Side-chain replacements in a nanobody against acyl-homoserine-lactone synthase

The target is an acyl-homoserine-lactone synthase from Alteromonadales.

Target sequence: MISFTNDFGHLLPENQRQELFEYRHKVFIEQLGWELKTNGSIETDEFDNEHTCYVIAKNNEGNITGCSRLLPTTQPYLLECIFPMLLEGVFPPKSKDIWELSRFTSMNVNGLKSNNNGQMTGELTQRLLWESFDIAKQNGARGIVSVSPLGIERLLKSMGIEGQRLGKPMKVNGYMLFACYVDFRNVEDFLI

Starting nanobody, numbered sequentially along the chain: QVQLVESGGGSVQAGGSLRLSCAASGSISSFDVLAWFRQAPGKGREGVAVIYERPFYRDAVKGRFTISQDNAKNTLYLQMNSLKPEDTAMYYCAAWTIVVGPGLFAPRAVDYYWGQGTQVTVSS

In silico complex, binder last:
């Protein structure tokens, strides 16, 4: 049984923040091999602040088995600051109605080897994505933007969601990335 | 650690030109992205022009601004022509390396450096 919680950075207790950032380190650094300089056994960046909303999935043993990060586009966010070329000159979204999704994973690191290179499959991945959209909507979002590899379109389609490309996909260090936008007004099975 | 220092800002009448320079203390050819951002008072910082293998421009400046680099001088440039009052802002240069790996969402930047900014003021 998987439970979901969410909290803003300024409301998340220190021990829970530490646990989340250690989980992110295990997934992104240790399992997925992201070549990042980290501080000890935690993974954070400049977008982890008091305005950040975290979505956390836990099993019935209390272990984190997934997470996502939601950034208000009214604050600095990843697409506008790091990947502005993906917008091909279009002004990045800056609205209380649009949030950015990043640091998304449904990997259970307690029993897994590193052979699953982030392939999006299984029920938990879809549940975490729905929960992330629902939490963004509860915070006033009408849509989600993300920097994503092309594979996200197949996942969204399998969930009955049509994503929009805000620019042409680009090859970045061997990965085809694009700015993906999901408009919640086009998602009819969106239940609270 | 690399330092970025902007210069060439100032005041100019509408229709005028300015050339911004960004001197790097290290090799700019080692970065994946070179960029100019700007921030007007009371507004968020926004991308203006970016080099990632080729230049990209915000629509509002396309045809008026030109981003370029000189790797031998470790310098990034922004040539700004036909300036308008709405171009008034603090201009920042930035350089970073992109980390991309397996996963479903958003890679990350590393070695992200910003300059302190240079003011551009365009009067009507």
């Amino acid at each position: 049984m998987i439970s979901f919680t969410n909290d803003f950075g300024h409301l998340l207790p220190e021990n829970q923040r530490q646990e989340l950032f250690e989980y992110r380190h295990k997934v992104f650094i240790e399992q997925l091999g992201w070549e990042l300089k980290t501080n000890g056994s935690i993974e954070t960046d400049e977008f982890d602040n008091e305005h950040t909303c975290y979505v956390i999935a836990k099993n019935n043993e209390g272990n984190i088995t997934g997470c996502s990060r939601l950034l208000p586009t009214t604050q600095p966010y990843l697409l506008e600051c790091i990947f502005p070329m993906l917008l091909e000159g279009v002004f990045p979204p800056k609205s209380k109605d649009i949030w950015e999704l990043s640091r998304f994973t449904s990997m259970n690191v307690n029993g897994l080897k590193s052979n699953n290179n982030g392939q999006m499959t299984g029920e938990l991945t879809q549940r975490l994505l729905w929960e992330s959209f629902d939490i963004a909507k509860q915070n006033g979002a009408r849509g989600i933007v993300s920097v994503s590899p092309l594979g996200i379109e197949r996942l969204l389609k399998s969930m009955g969601i049509e994503g929009q490309r805000l620019g042409k996909p680009m090859k970045v260090n061997g990965y085809m990335l694009f700015a993906c936008y999901v408009d919640f007004r086009n998602v009819e099975d969106f239940l609270i | 650690q690399v330092q970025l220092v902007e210069s060439g800002g100032g005041s100019v009448q509408a229709g005028g030109s300015l050339r911004l320079s960004c001197a790097a203390s290290g090799s700019i050819s080692s970065f994946d992205v070179l960029a100019w951002f700007r921030q007007a008072p009371g507004k968020g910082r926004e991308g203006v022009a970016v080099i990632y293998e080729r230049p990209f421009y915000r629509d509002a400046v396309k045809g008026r601004f030109t981003i370029s680099q000189d790797n031998a001088k470790n310098t990034l440039y922004l040539q700004m022509n036909s300036l308008k009052p709405e171009d008034t802002a603090m201009y920042y240069c930035a350089a970073w390396t992109i980390v991309v790996g397996p996963g479903l969402f958003a890679p990350r930047a590393v070695d992200y450096y910003w300059g302190q900014g240079t003011q551009v003021t365009v009067s009507s």

All structures and binding effects described here come from computation, and none has been measured.

Round 1 changes Gly101 to Met and Val110 to Thr in the nanobody's CDR3, and the pair is predicted to be tolerated. Met101 reaches the target's Phe28, while the more polar Thr110 loosens its hold on target Leu36. These may offset each other, and the starting design remains the parent.

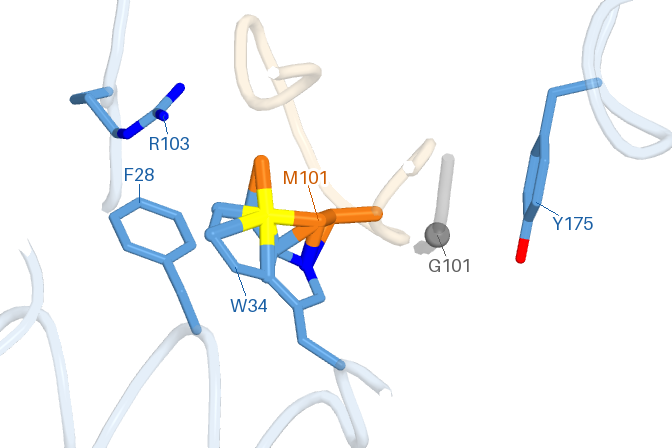
Gly101 to Met near target Phe28, Trp34 and Tyr175, with the old side chain gray, the new one orange and target residues blue. These views use one predicted model apiece and draw its polar contacts as dashes; some don't hold up in repeat predictions, and the text doesn't count them.

Round 2, Tyr52 to Arg in CDR2, is predicted to weaken binding greatly. The tyrosine lies against the target's Met85, Met170 and Val172, and the variant cannot be placed reliably. A flexible, charged side chain probably suits this greasy patch poorly.

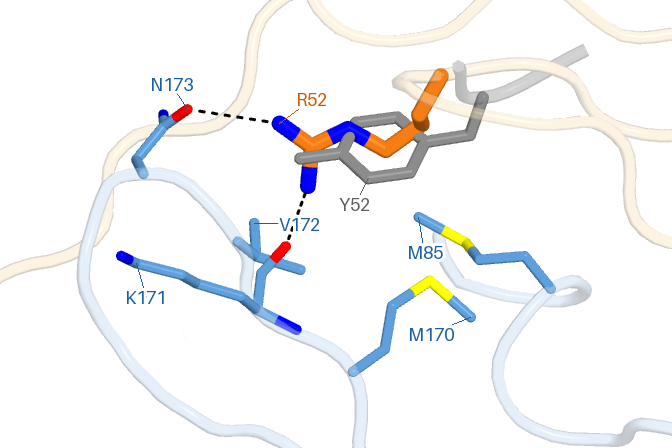
Tyr52 to Arg, with target Met85, Met170 and Val172.

Round 3 takes Phe105 to Val in CDR3 and performs about like the parent in silico. The phenylalanine nestles among target residues including Leu101, Phe104, Leu129 and Ile152, whereas valine meets Phe28 and Trp34. The different hydrophobic contacts may compensate, but the replacement is not kept.

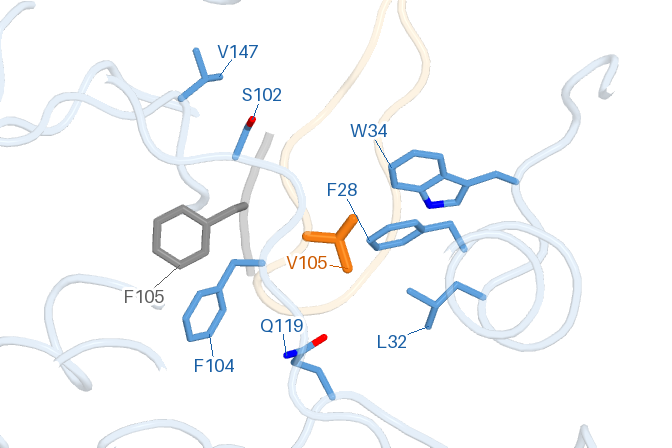
Phe105 to Val, with target Phe28, Trp34 and Phe104.

In round 4, Ala109 to Arg with Val110 to Tyr leaves predicted binding essentially unchanged. Arg109 gives up the target's Ile82 and only grazes Leu36, and Tyr110 finds no lasting partner. The nanobody's Ile98 also loses its backbone hydrogen bond to target Asn173. These contacts appear dispensable here, and the parent stays.

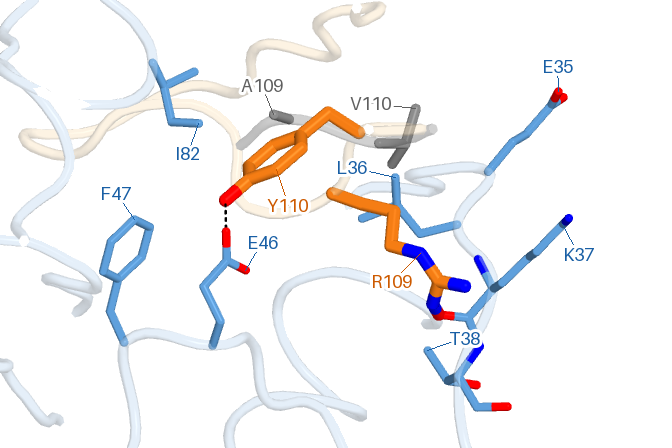
Ala109 to Arg and Val110 to Tyr, with target Leu36 and Ile82.

Round 5, Val100 to His in CDR3, is predicted to be neutral and is not adopted. Histidine keeps the target's Tyr175 and Leu177 but lets go of Val172 and Asn173, suggesting that this position has room for a somewhat polar ring.

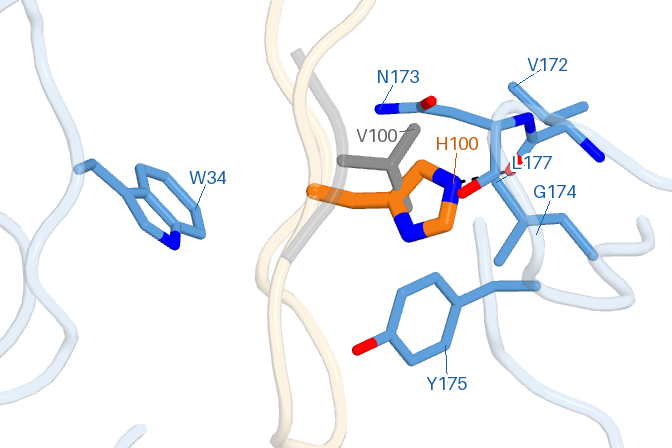
Val100 to His, with target Val172, Asn173, Tyr175 and Leu177.

Round 6 combines Phe56 to Asn in CDR2 with Leu104 to Ile in CDR3, and it underperforms in silico. In the parent, Phe56 covers the target's Met85 and Met170, and Leu104 touches target Phe104. The variant's pose is uncertain, and the effects of lost aromatic surface and altered branching cannot be separated.

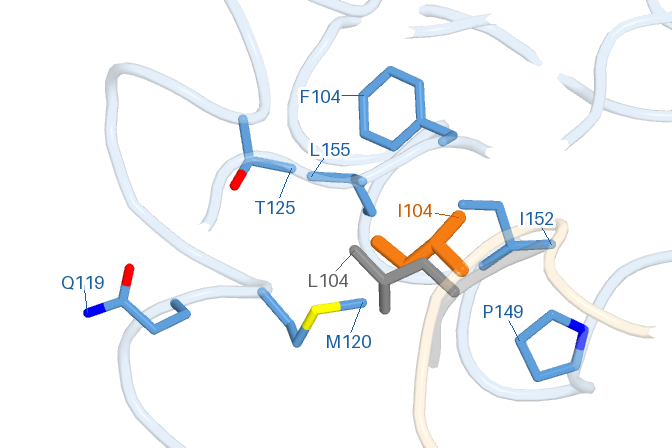
Leu104 to Ile, with target Phe104, Ile152 and Leu155.

Round 7 makes Phe56 to Leu alone, which is predicted to be damaging. Again there is no dependable pose to inspect. Since leucine is also hydrophobic, the target's two methionines may prefer the broad face of an aromatic ring, a common partner for sulfur.

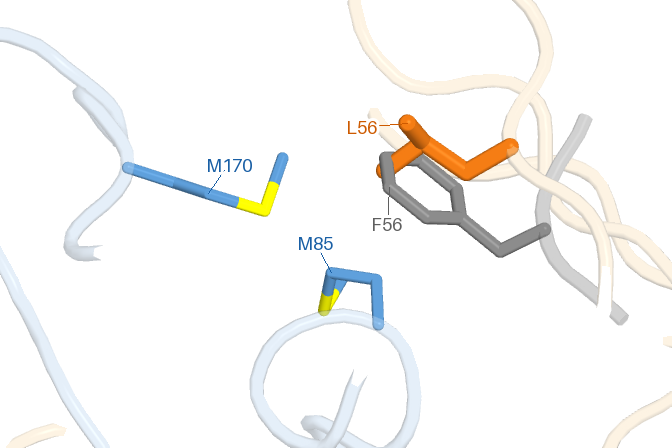
Phe56 to Leu, with target Met85 and Met170.

Round 8, Tyr112 to Lys in CDR3, is predicted to strengthen binding. Lysine preserves the hydrogen bond to the target's Cys81 backbone and the contact with Ile82, and adds a salt bridge to Glu46. Its long aliphatic stem and charged tip seem well matched to this mixed surface. This design becomes the parent.

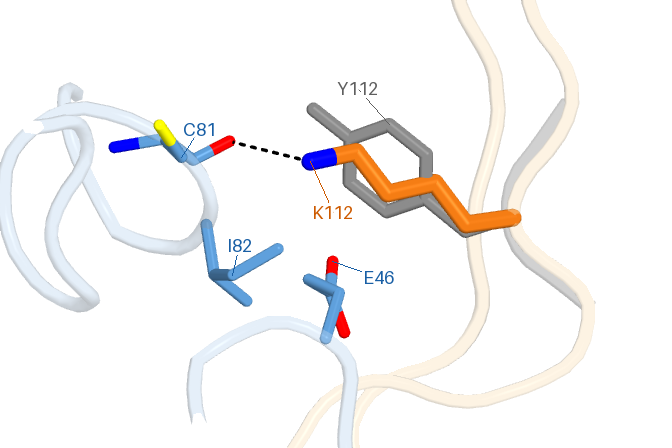
Tyr112 to Lys, with target Glu46, Cys81 and Ile82.

Round 9 pairs Tyr52 to Arg with Phe105 to Gly and is predicted to weaken binding. Arg52 trades the hydrophobic patch for a hydrogen bond to the target's Lys171 backbone. Gly105 retains neither the phenylalanine's packing nor its backbone bond to target Arg103. Arg52 was already damaging alone, so the glycine's share is unclear.

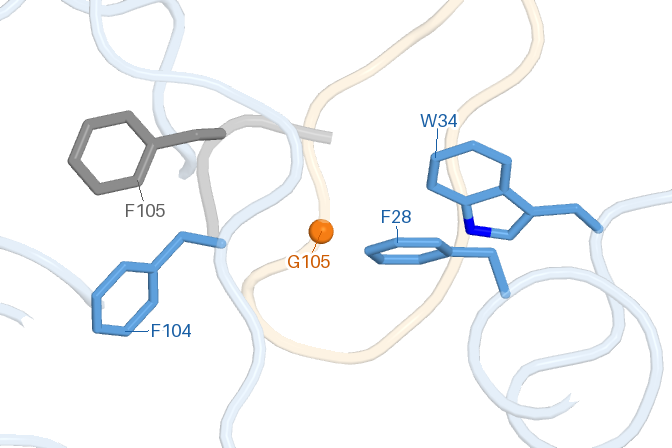
Phe105 to Gly, with the old binder laid onto the new pose and target Phe28, Trp34 and Phe104 drawn.

In round 10, Lys112 to Gly underperforms the parent in silico. Glycine makes a backbone hydrogen bond to the target's Glu46, but the salt bridge and the position's contacts with Cys81 and Ile82 disappear. Some CDR1 and CDR2 contacts go too. A long side chain here probably helps seat the nanobody.

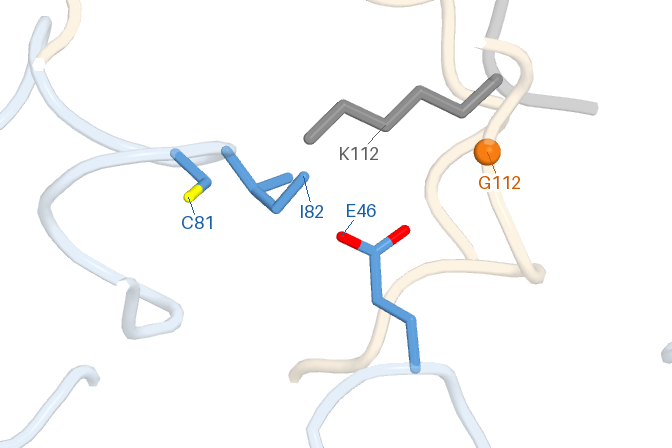
Lys112 to Gly, with target Glu46, Cys81 and Ile82.

Round 11, Phe56 to Trp with Leu104 to Met, is predicted to be tolerated, with no change of parent. Tryptophan leaves the target's Met170 but rests against Pro84 and Met85 and hydrogen-bonds to the backbone of Pro84 and Leu87. Met104 keeps target Phe104 and swaps Ile152 for Leu155. The result fits an aromatic preference at position 56.

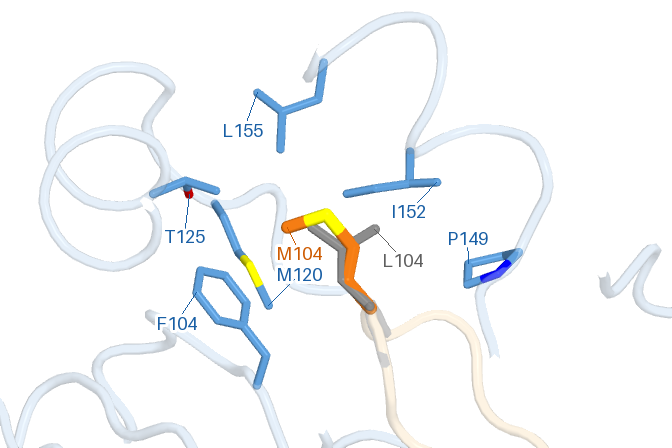
Leu104 to Met, with target Phe104, Ile152 and Leu155.

Round 12 changes Ile98 to Asn and Arg108 to Lys in CDR3, and the pair is predicted to be severely damaging. Lys108 reproduces the arginine's contacts, including a salt bridge to the target's Glu43. Asn98 still meets target Phe83 and Val172 but loses the backbone bond to Asn173, as happened harmlessly in round 4. Placing a polar amide against hydrophobic residues may be costly, but the contacts do not explain so large a drop or single out either replacement.

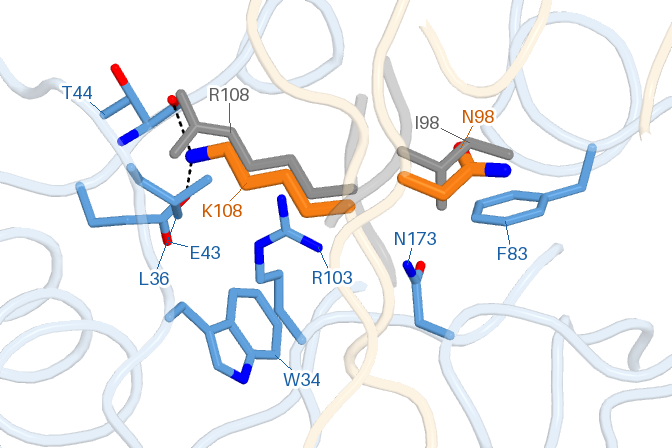
Ile98 to Asn and Arg108 to Lys, with target Glu43, Phe83, Arg103 and Asn173.

Round 13, Ala106 to Pro with Pro107 to Ala in CDR3, outperforms the parent in silico and succeeds it. Pro106 meets the target's Pro149, whereas the alanine touched Phe28 and Trp34 and bonded to Arg103. Ala107 keeps target Phe83 and its own backbone bond to Arg103, while releasing Val147 and Leu177. The contacts offer no clear reason for the gain, though shifting the proline may give the loop a better shape.

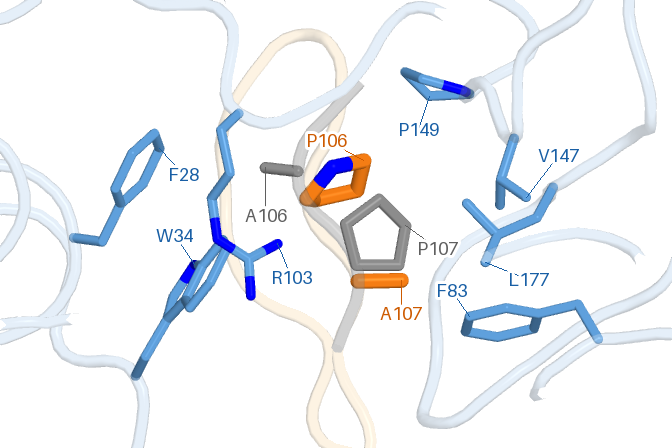
Ala106 to Pro and Pro107 to Ala, with target Phe83, Arg103 and Pro149.

Round 14 brings Leu104 to Tyr and Pro106 to Gln, which together are predicted to be advantageous. The larger tyrosine leaves the target's Phe104, keeps Ile152 and Leu155, and extends to Thr125, Pro149 and Gly151. Gln106 leans against target Phe28 and hydrogen-bonds to the Phe104 backbone, and the nanobody's Phe105 regains its backbone bond to target Arg103. Broader packing and added hydrogen bonds could both contribute. Both replacements pass into the new parent.

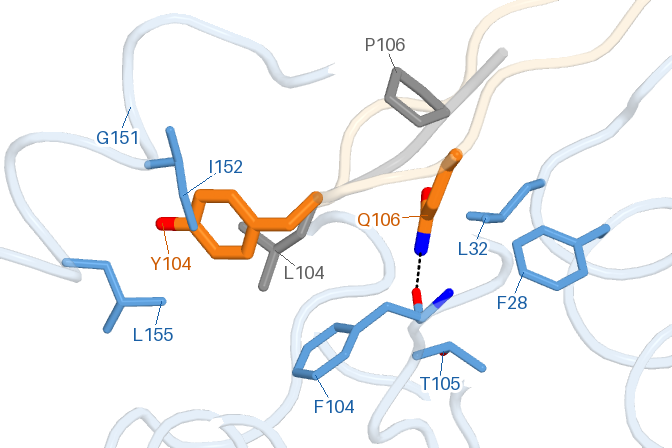
Leu104 to Tyr and Pro106 to Gln, with target Phe28, Phe104, Ile152 and Leu155.

In round 15, Asp32 to Leu in CDR1 with Val100 to Pro is predicted to weaken binding sharply. The nanobody's residue 32 only skims the target, near Asn173, in either form. Pro100 keeps target Tyr175 and exchanges Leu177 for Asn173. Such small shifts hardly account for the outcome, so proline may strain CDR3, or the aspartate may have a structural role.

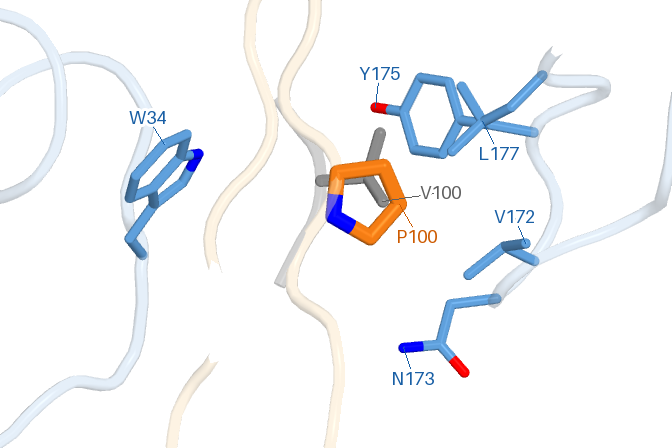
Val100 to Pro, with target Asn173, Tyr175 and Leu177.

Round 16, Phe56 to Ile with Arg58 to Lys in CDR2, underperforms in silico. Isoleucine still reaches the target's Met85 and Met170 and adds Glu88, while Lys58 keeps Phe91. The nanobody's Ile98 loses its bond to target Asn173. The lysine's effect is not isolated, but the result agrees with the other non-aromatic replacements at position 56.

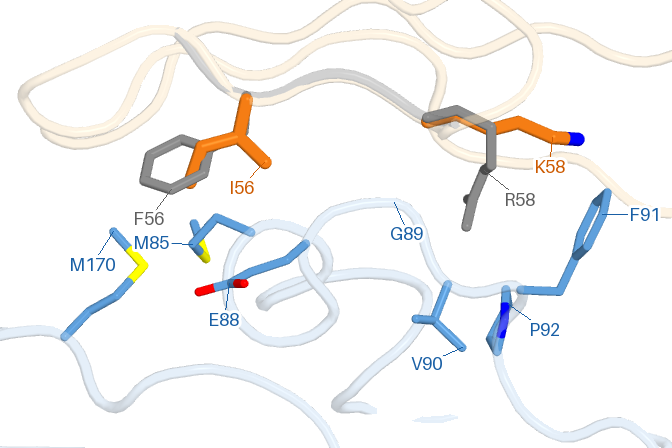
Phe56 to Ile and Arg58 to Lys, with target Met85, Glu88, Phe91 and Met170.

The best design is the one from round 14, carrying Leu104 to Tyr, Ala106 to Gln, Pro107 to Ala and Tyr112 to Lys. It is predicted to bind far more strongly than the start, with a confidently modelled interface.

Final sequence: QVQLVESGGGSVQAGGSLRLSCAASGSISSFDVLAWFRQAPGKGREGVAVIYERPFYRDAVKGRFTISQDNAKNTLYLQMNSLKPEDTAMYYCAAWTIVVGPGYFQARAVDKYWGQGTQVTVSS

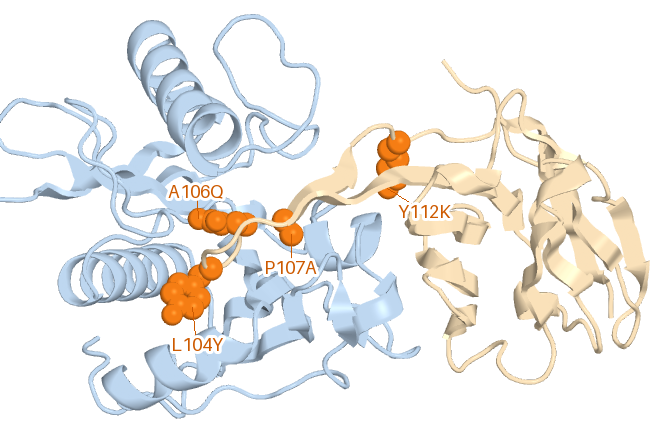
The final complex, with the target pale blue, the nanobody pale orange and the side chains that differ from the start as orange spheres.

For this target, the predictions favor aromatic side chains at nanobody positions 52 and 56, over the patch around target Met85 and Met170. In CDR3 they favor Tyr104 against target Ile152 and Leu155, together with Gln106 and Ala107, in a stretch that hydrogen-bonds to target Arg103 and Phe104. Nanobody Phe105 makes extensive hydrophobic contacts, although valine is tolerated in the starting design. Position 112 does best with lysine beside target Cys81 and Ile82, but its salt bridge to Glu46 is absent from the final model, so charge may be only part of the benefit. Nanobody positions 101, 109 and 110 look permissive.

The predictions argue against arginine at 52, non-aromatic residues at 56 and glycine at 112. They also favor leaving the nanobody's Ile98 and Arg108 in place and avoiding Leu32 with Pro100, although both of those large penalties come from paired replacements.